# Reading an antibody interface with Redoxin

The starting design is an antibody Fv modelled against Redoxin from Pseudomonadota.

Starting design: VH: QVQLQESGPGLVKPSQTLSLTCSFSGFSLNDYGYTLGWIRQPSGKGLEWLAYILYDDDTFYNPSLKSRLTISKDTSKNQVSLKITSVTAADTAVYFCAREYDFGLDYWGQGTLVTVSS VL: DIQMTQSTSSLSASVGDRVTITCRASQRVYGFVAWYQQKPGKAVKLLIYYAKKLASGVPSRFSGSGSGTDYTLTISSLQQEDFATYFCQQTGSDSWTFGQGTKLEIK

Target: MNNETPRHSEAPTHSGEALAEGKAGRSRRNTRRALLAGLGAAGLAAGATAYWRLSSDEIVSGVLIHARARELPSLRFTDANGAATSLAAFRDRVVLLNVWATWCPPCREERPTLDRLQAALGGPNFEVVAVSVDAGGMPVVQAFFRNTRVTHLHPYLDAFHDAATLIETGIPITLLVDRNGWEAGRKLGSAAWDDAQIVRLIRRYLPA

The two are predicted to dock like this:
Amino acid sequence: MNNETPRHSEAPTHSGEALAEGKAGRSRRNTRRALLAGLGAAGLAAGATAYWRLSSDEIVSGVLIHARARELPSLRFTDANGAATSLAAFRDRVVLLNVWATWCPPCREERPTLDRLQAALGGPNFEVVAVSVDAGGMPVVQAFFRNTRVTHLHPYLDAFHDAATLIETGIPITLLVDRNGWEAGRKLGSAAWDDAQIVRLIRRYLPA
Amino acid sequence: QVQLQESGPGLVKPSQTLSLTCSFSGFSLNDYGYTLGWIRQPSGKGLEWLAYILYDDDTFYNPSLKSRLTISKDTSKNQVSLKITSVTAADTAVYFCAREYDFGLDYWGQGTLVTVSS
Amino acid sequence: DIQMTQSTSSLSASVGDRVTITCRASQRVYGFVAWYQQKPGKAVKLLIYYAKKLASGVPSRFSGSGSGTDYTLTISSLQQEDFATYFCQQTGSDSWTFGQGTKLEIK
Repeated sequence: MNNETPRHSEAPTHSGEALAEGKAGRSRRNTRRALLAGLGAAGLAAGATAYWRLSSDEIVSGVLIHARARELPSLRFTDANGAATSLAAFRDRVVLLNVWATWCPPCREERPTLDRLQAALGGPNFEVVAVSVDAGGMPVVQAFFRNTRVTHLHPYLDAFHDAATLIETGIPITLLVDRNGWEAGRKLGSAAWDDAQIVRLIRRYLPA
Repeated sequence: QVQLQESGPGLVKPSQTLSLTCSFSGFSLNDYGYTLGWIRQPSGKGLEWLAYILYDDDTFYNPSLKSRLTISKDTSKNQVSLKITSVTAADTAVYFCAREYDFGLDYWGQGTLVTVSS
Repeated sequence: DIQMTQSTSSLSASVGDRVTITCRASQRVYGFVAWYQQKPGKAVKLLIYYAKKLASGVPSRFSGSGSGTDYTLTISSLQQEDFATYFCQQTGSDSWTFGQGTKLEIK
């Protein structure tokens, strides 16, 4: 899928260019051959349309949603106390994995929206997992949270450097990780994570 | 169109404070996308970062010089200033201001030469 | 703090040559590497950012590559106007750290 070439322009907004567009990973299933059998011309067109939409990536408020979820490697990081953990420890929970740094302007801009999202949805079924790549470590992150009044996010640190492949496309980078630990979607650059359309998107992956 | 212009004293005596101003146009430092900072280059040598200031007024300094540096901005005047205290001959350089956008310094001023001499 | 090392201080080449300039970080910089061109009397010019992305108005003969700690700038077919000094920079920390520069000279 094509990620359009971004511009280095004078526009005040900057997201790293999105990988975005259309998309889209779509290791899709061709469930549609059964739909084509026995249909008239109008039914065939409807079936082909439905097949195309089910096989295509979608974009919801700038978040690229893959037609098929993608497997993620185990990513290790540490919590506020320095205890090792990994993405695997969050199975059965939807995770918004956010890789950021305190010195990154778009990362700083979106922090309050992630904190509000954690306050609204955080619990046994969902967590914003904000993993910092700050070389100054957890003290730098905790000072930032204190100074900016971030109170709901749990701070995590990329102490093992497992985020390397993710952040070589830029930061902030955010992955929507389903309850099976698979990447359902991603966003390069900042977003208003507490926006109603994004909250609705996340709820699609929560248990009923 | 983006423009950056440094201004400074030209000549400064040792032990004095060097004051530099970057006047800019074509963008706003209230936009979180833009950062402005200072870099210097002694004659025949490489580039040395000094400081930068973010949209939210947070400041970052070269650790080896931090005790001598102060960066500030006045967005109502579209200016960013740098002060360097207790200058010596080692502070003789061309001083640039530069804008960061999307993790690249996409616009630089032409630079202003400052000579520290008694 | 992160050190950026350009081990080659000068490089001689002819018009038409393919030239590669290298830069190594003392620790991982996650692809936050930019490349600059400096000519005497001219403003410094951004060529590459995010290791690989071409800045606006820069000719396509310039390209960047690398990951982890090792990054390169390549000029695929050297032109007369490309003789200059080239600096790498990391922007993947709370500091902006520049390499020492590589002067590209006509042979």

Numbering is sequential along each chain. Binder residues carry VH or VL, and all others belong to the target.

VH Y32 and VH Y55 sit around P105, P106 and E109, while VH D56 and VH D58 form salt bridges with R108. VH F103 rests against W103, VL Y30 against V133, A164 and I167, and VL F32 against G170 and I171. However plausible they look, all structures and binding effects here are computed rather than measured. Each step changes the parent sequence, meaning the best design so far.

## 1. VH D31T

Q: If I introduce VH D31T, does predicted binding go down?

A: Yes, it drops sharply. Neither side chain keeps steady contact with the target, so the effect is probably indirect. The binder moves: VH Y55 trades a hydrogen bond to E109 for one to the P105 backbone, VH Y32 loses its hydrogen bond to S190, and VH Y101 leaves H14.

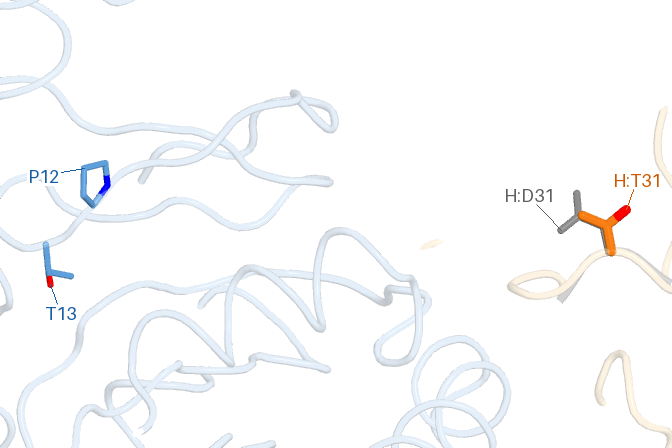
VH D31T near P12 and T13, with the old side chain gray, the new one orange and target residues blue. Only one of the repeated predictions is pictured each time, with dashes for its possible hydrogen bonds; the text follows the consensus of the predictions, so the two can differ.

## 2. VL Y30W

Q: Is VL Y30W harmful or helpful to the modelled complex?

A: Very harmful. Tryptophan lies against H161, A164 and I167 but gives up tyrosine's V133 contact and hydrogen bond to H161. As the binder resettles, VH Y55 loses a hydrogen bond to E109 and VH Y101 loses H14. A larger ring apparently cannot replace one bearing a hydroxyl.

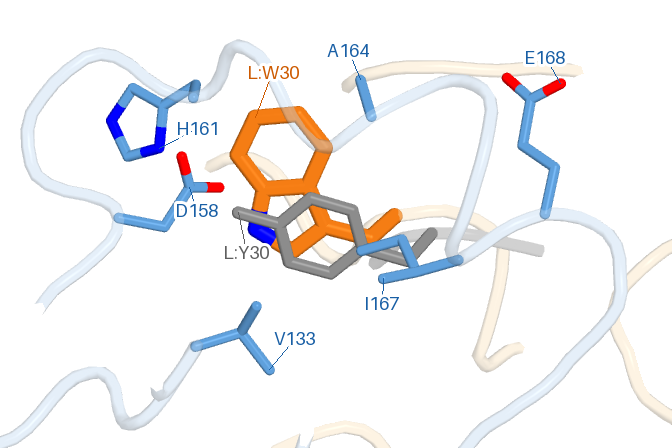
VL Y30W with V133, H161, A164 and I167.

## 3. VH G33R

Q: Would you call VH G33R a gain or a loss for predicted binding?

A: Seemingly a gain, and it joins the parent sequence. Neither glycine nor arginine holds a steady target contact here, and VH Y101 leaves H14 as the binder repositions. The contacts do not explain the improvement.

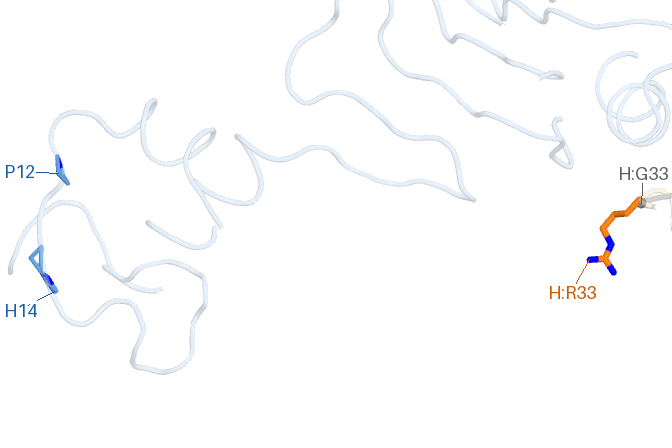
VH G33R near P12 and H14.

## 4. VH Y55R

Q: If I introduce VH Y55R, is binding expected to fall?

A: Yes, it drops. Tyrosine lies against P105, R108 and E109 and hydrogen-bonds to both the side chain and backbone of E109. Arginine offers only a salt bridge to E109, which seems too little to repay the lost packing and hydrogen bonds.

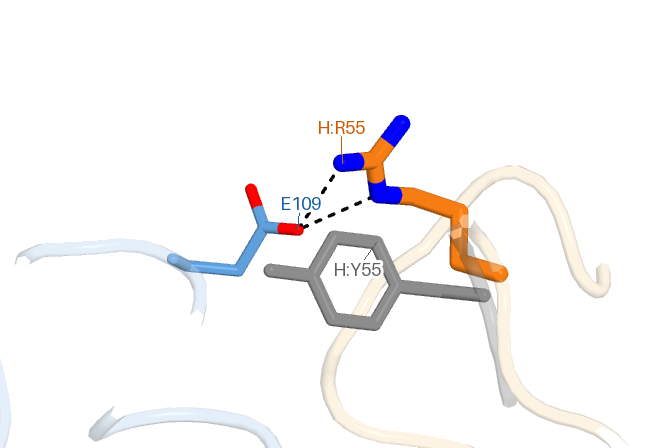
VH Y55R beside E109, with the old binder laid onto the new pose.

## 5. VL S93I

Q: Is VL S93I predicted to harm or help the complex?

A: To harm it greatly. Serine only grazes W103, yet the isoleucine variant cannot be placed reliably on the target. A branched side chain might disturb the loop, but there are no dependable new contacts to confirm this.

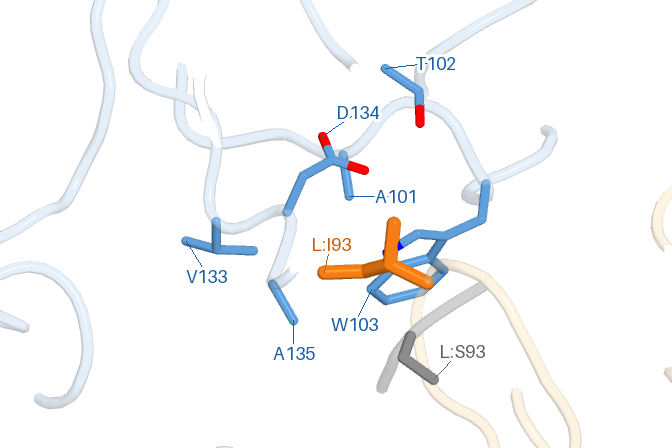
VL S93I laid onto the earlier pose, near W103, V133 and A135.

## 6. VL Y30R

Q: Is VL Y30R a gain or a loss for computed binding?

A: Seemingly a large loss. The parent's tyrosine hydrogen-bonds to H161 and rests on A164 and I167, whereas the arginine variant has no dependable placement. Together with step 2, this suggests that the largely nonpolar patch suits tyrosine's particular shape and hydroxyl.

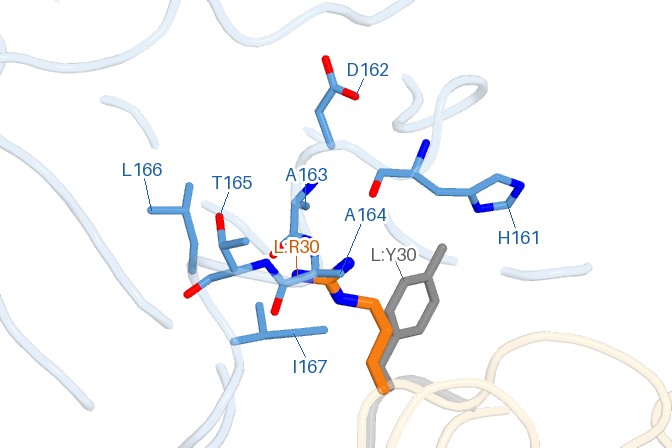
VL Y30R laid onto the earlier pose, near H161, A164 and I167.

## 7. VL S93G

Q: If I make VL S93G, does predicted binding go down?

A: Yes, steeply. Removing the side chain that brushes W103 leaves the binder's position uncertain. Crowding cannot explain both this result and step 5, so serine may instead help maintain the loop's shape.

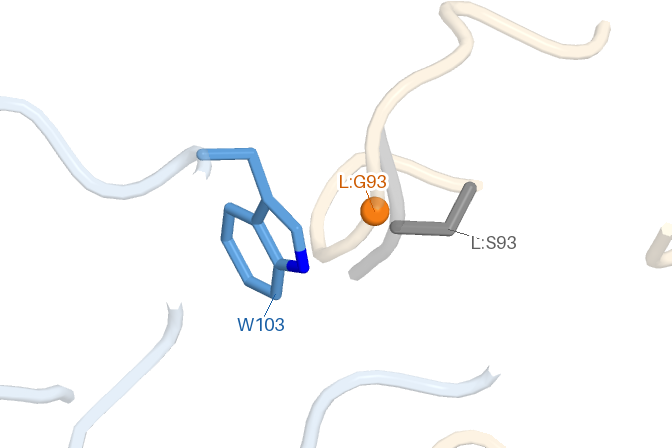
VL S93G laid onto the earlier pose, beside W103.

## 8. VL G92Y

Q: Is VL G92Y harmful or helpful to the predicted complex?

A: Very harmful. Glycine makes only glancing contact with W103, and no trustworthy arrangement emerges with tyrosine. The loop may need glycine's small size or backbone freedom to fit here.

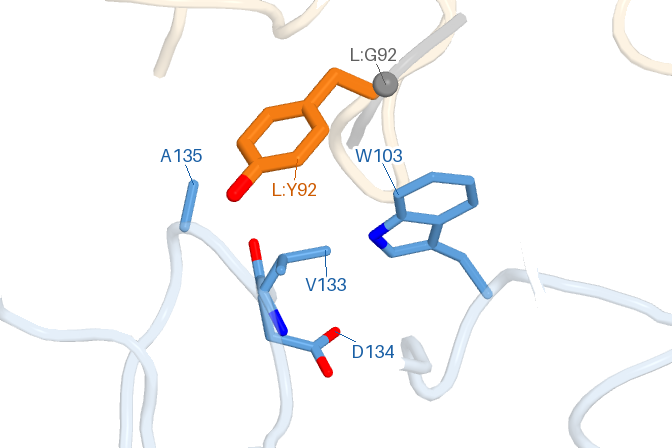
VL G92Y laid onto the earlier pose, near W103, V133, D134 and A135.

## 9. VH Y55D

Q: In your view, is VH Y55D a gain or a loss for modelled binding?

A: Seemingly a large loss. Aspartate keeps none of tyrosine's contacts with P105, R108 and E109, and VL F32 slips off G170 as the binder moves. A short acid probably lacks the ring's reach and is unwelcome near E109.

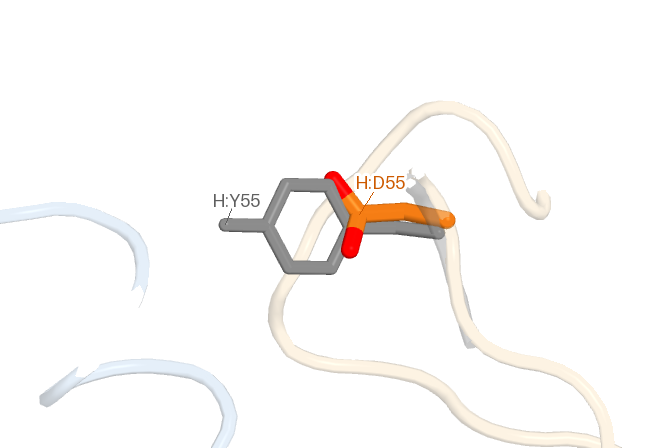
VH Y55D, with the old binder laid onto the new pose and no target residue close enough to draw.

## 10. VL F32Y

Q: If I introduce VL F32Y, does computed binding weaken?

A: Yes, by a lot. Phenylalanine touches W103, G170 and I171. In the altered pose, tyrosine hydrogen-bonds to the I171 backbone but packs only against G170. Nonpolar fit appears to be worth more here than the added bond.

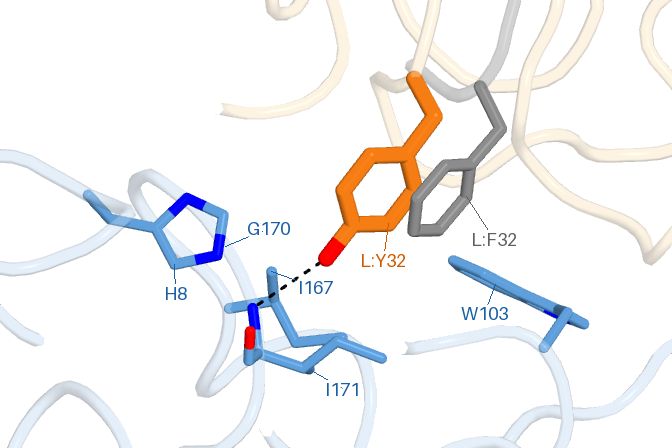
VL F32Y with W103, I167, G170 and I171.

## 11. VH Y32R

Q: Is VH Y32R expected to harm or help the complex?

A: To harm it severely. Arginine stays against E109 and forms a salt bridge with it, but loses tyrosine's P106 contact and S190 hydrogen bond. VH Y55 also loses its packing against R108 and E109. As in step 4, pairing charges with E109 seems a poor exchange for a ring.

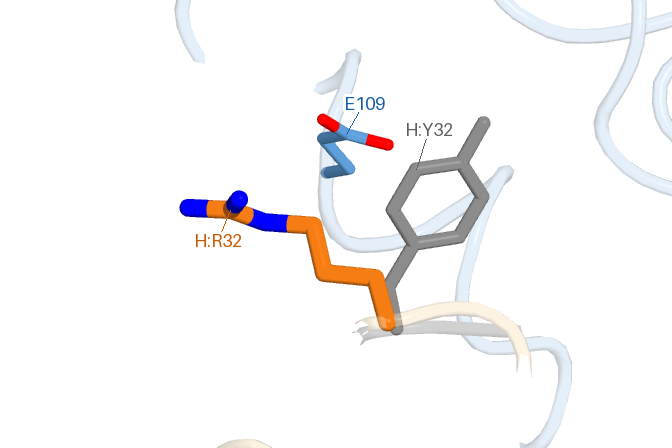
VH Y32R beside E109, with the old binder laid onto the new pose.

## 12. VH D56Q

Q: Would you judge VH D56Q a gain or a loss for predicted binding?

A: Seemingly a large loss. Aspartate forms a salt bridge with R108, and with neutral glutamine the binder finds no reliable position. The negative charge is probably what matters.

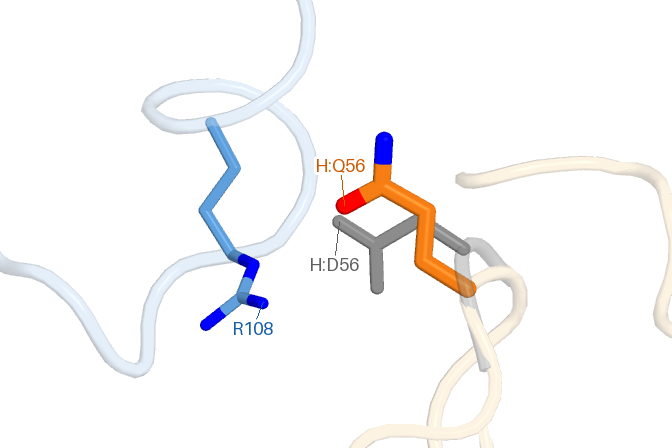
VH D56Q beside R108.

## 13. VH Y55E

Q: If I make VH Y55E, does modelled binding go down?

A: Yes, it drops sharply. Tyrosine's packing and hydrogen bonds give way to a negative charge close to E109, which probably repels it. The binder moves and VL F32 loses G170. New contacts do not compensate: VH Y32 reaches P105, VL Y30 hydrogen-bonds to D158, and VL Y50 to the I167 backbone.

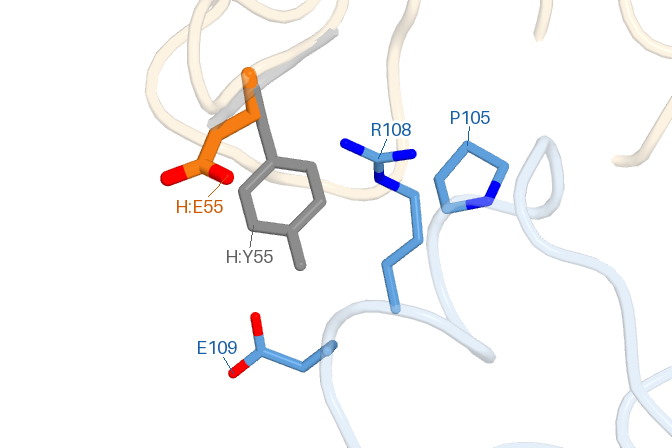
VH Y55E with P105, R108 and E109.

## 14. VL R28H

Q: Is VL R28H harmful or helpful to the modelled complex?

A: Helpful, and it joins VH G33R in the parent sequence. Histidine rests against H161 as arginine does, so the benefit may come from how the binder resettles. VH F103 gains I171, and VL Y30 exchanges its H161 hydrogen bond for bonds to the side chain and backbone of D158. These gains seem to outweigh VH Y32 losing its S190 bond and VH Y55 leaving R108.

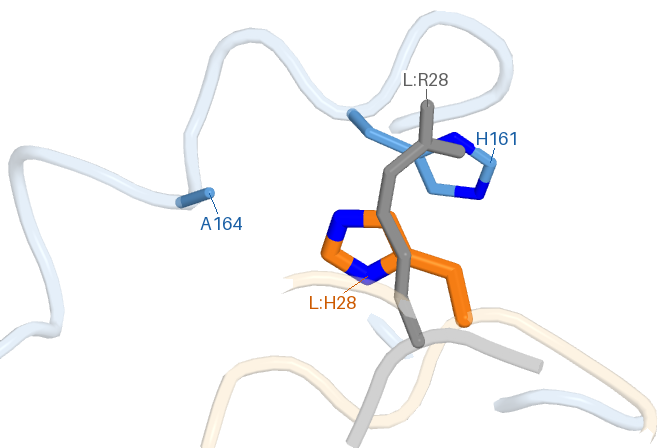
VL R28H with H161 and A164.

## 15. VH Y101D

Q: Is VH Y101D a gain or a loss for predicted binding?

A: Seemingly neither; it is a wash, and the parent sequence stays. Tyrosine now lies against R7, while aspartate makes no lasting contact and the binder shifts. The ring's contact therefore appears dispensable.

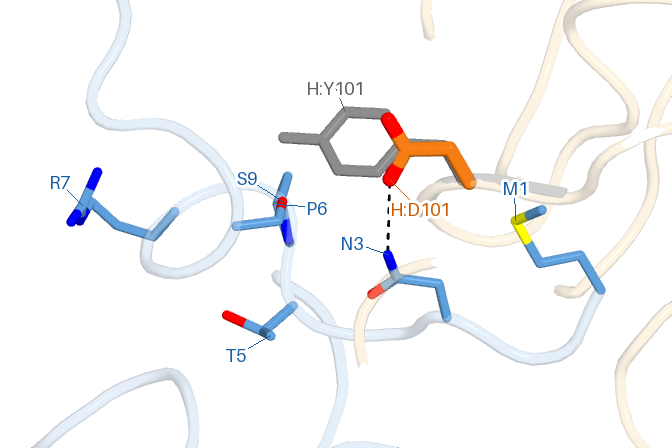
VH Y101D near T5, P6 and R7.

## The resulting design

The best design is VH G33R + VL R28H, with a confidently modelled interface and far better predicted binding than the start. In this complex, VH R33 touches P6.

Final sequence: VH: QVQLQESGPGLVKPSQTLSLTCSFSGFSLNDYRYTLGWIRQPSGKGLEWLAYILYDDDTFYNPSLKSRLTISKDTSKNQVSLKITSVTAADTAVYFCAREYDFGLDYWGQGTLVTVSS VL: DIQMTQSTSSLSASVGDRVTITCRASQHVYGFVAWYQQKPGKAVKLLIYYAKKLASGVPSRFSGSGSGTDYTLTISSLQQEDFATYFCQQTGSDSWTFGQGTKLEIK

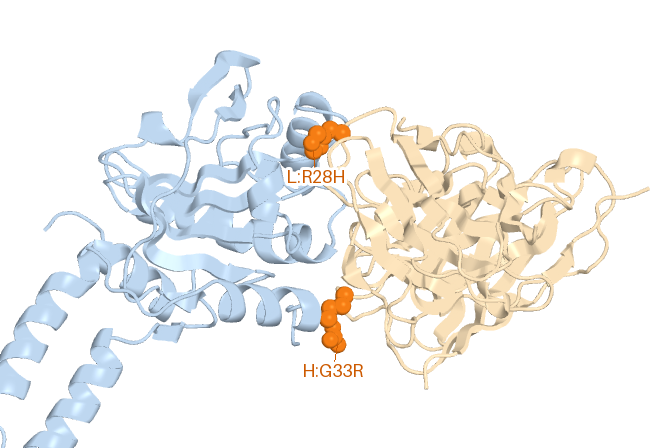
The whole complex, with the target pale blue, the binder pale orange and VH G33R + VL R28H as orange spheres.

## What this target wants

Around P105, P106 and E109, the predictions favor tyrosines at VH 32 and VH 55. Beside R108 they favor an acid at VH 56, accompanied by the untested VH D58. Across the interface, they favor tyrosine at VL 30 to cover A164 and I167 while hydrogen-bonding nearby, and phenylalanine at VL 32 against W103 and I171.

They also prefer arginine to glycine at VH 33 and histidine to arginine at VL 28, possibly through indirect effects. VH 101 tolerates aspartate.

The predictions argue against trading the rings near E109 for charges of either sign, enlarging VL Y30 or adding a hydroxyl to VL F32. They also favor keeping VH D31, VL G92 and VL S93: a residue with little direct contact is not necessarily free to change.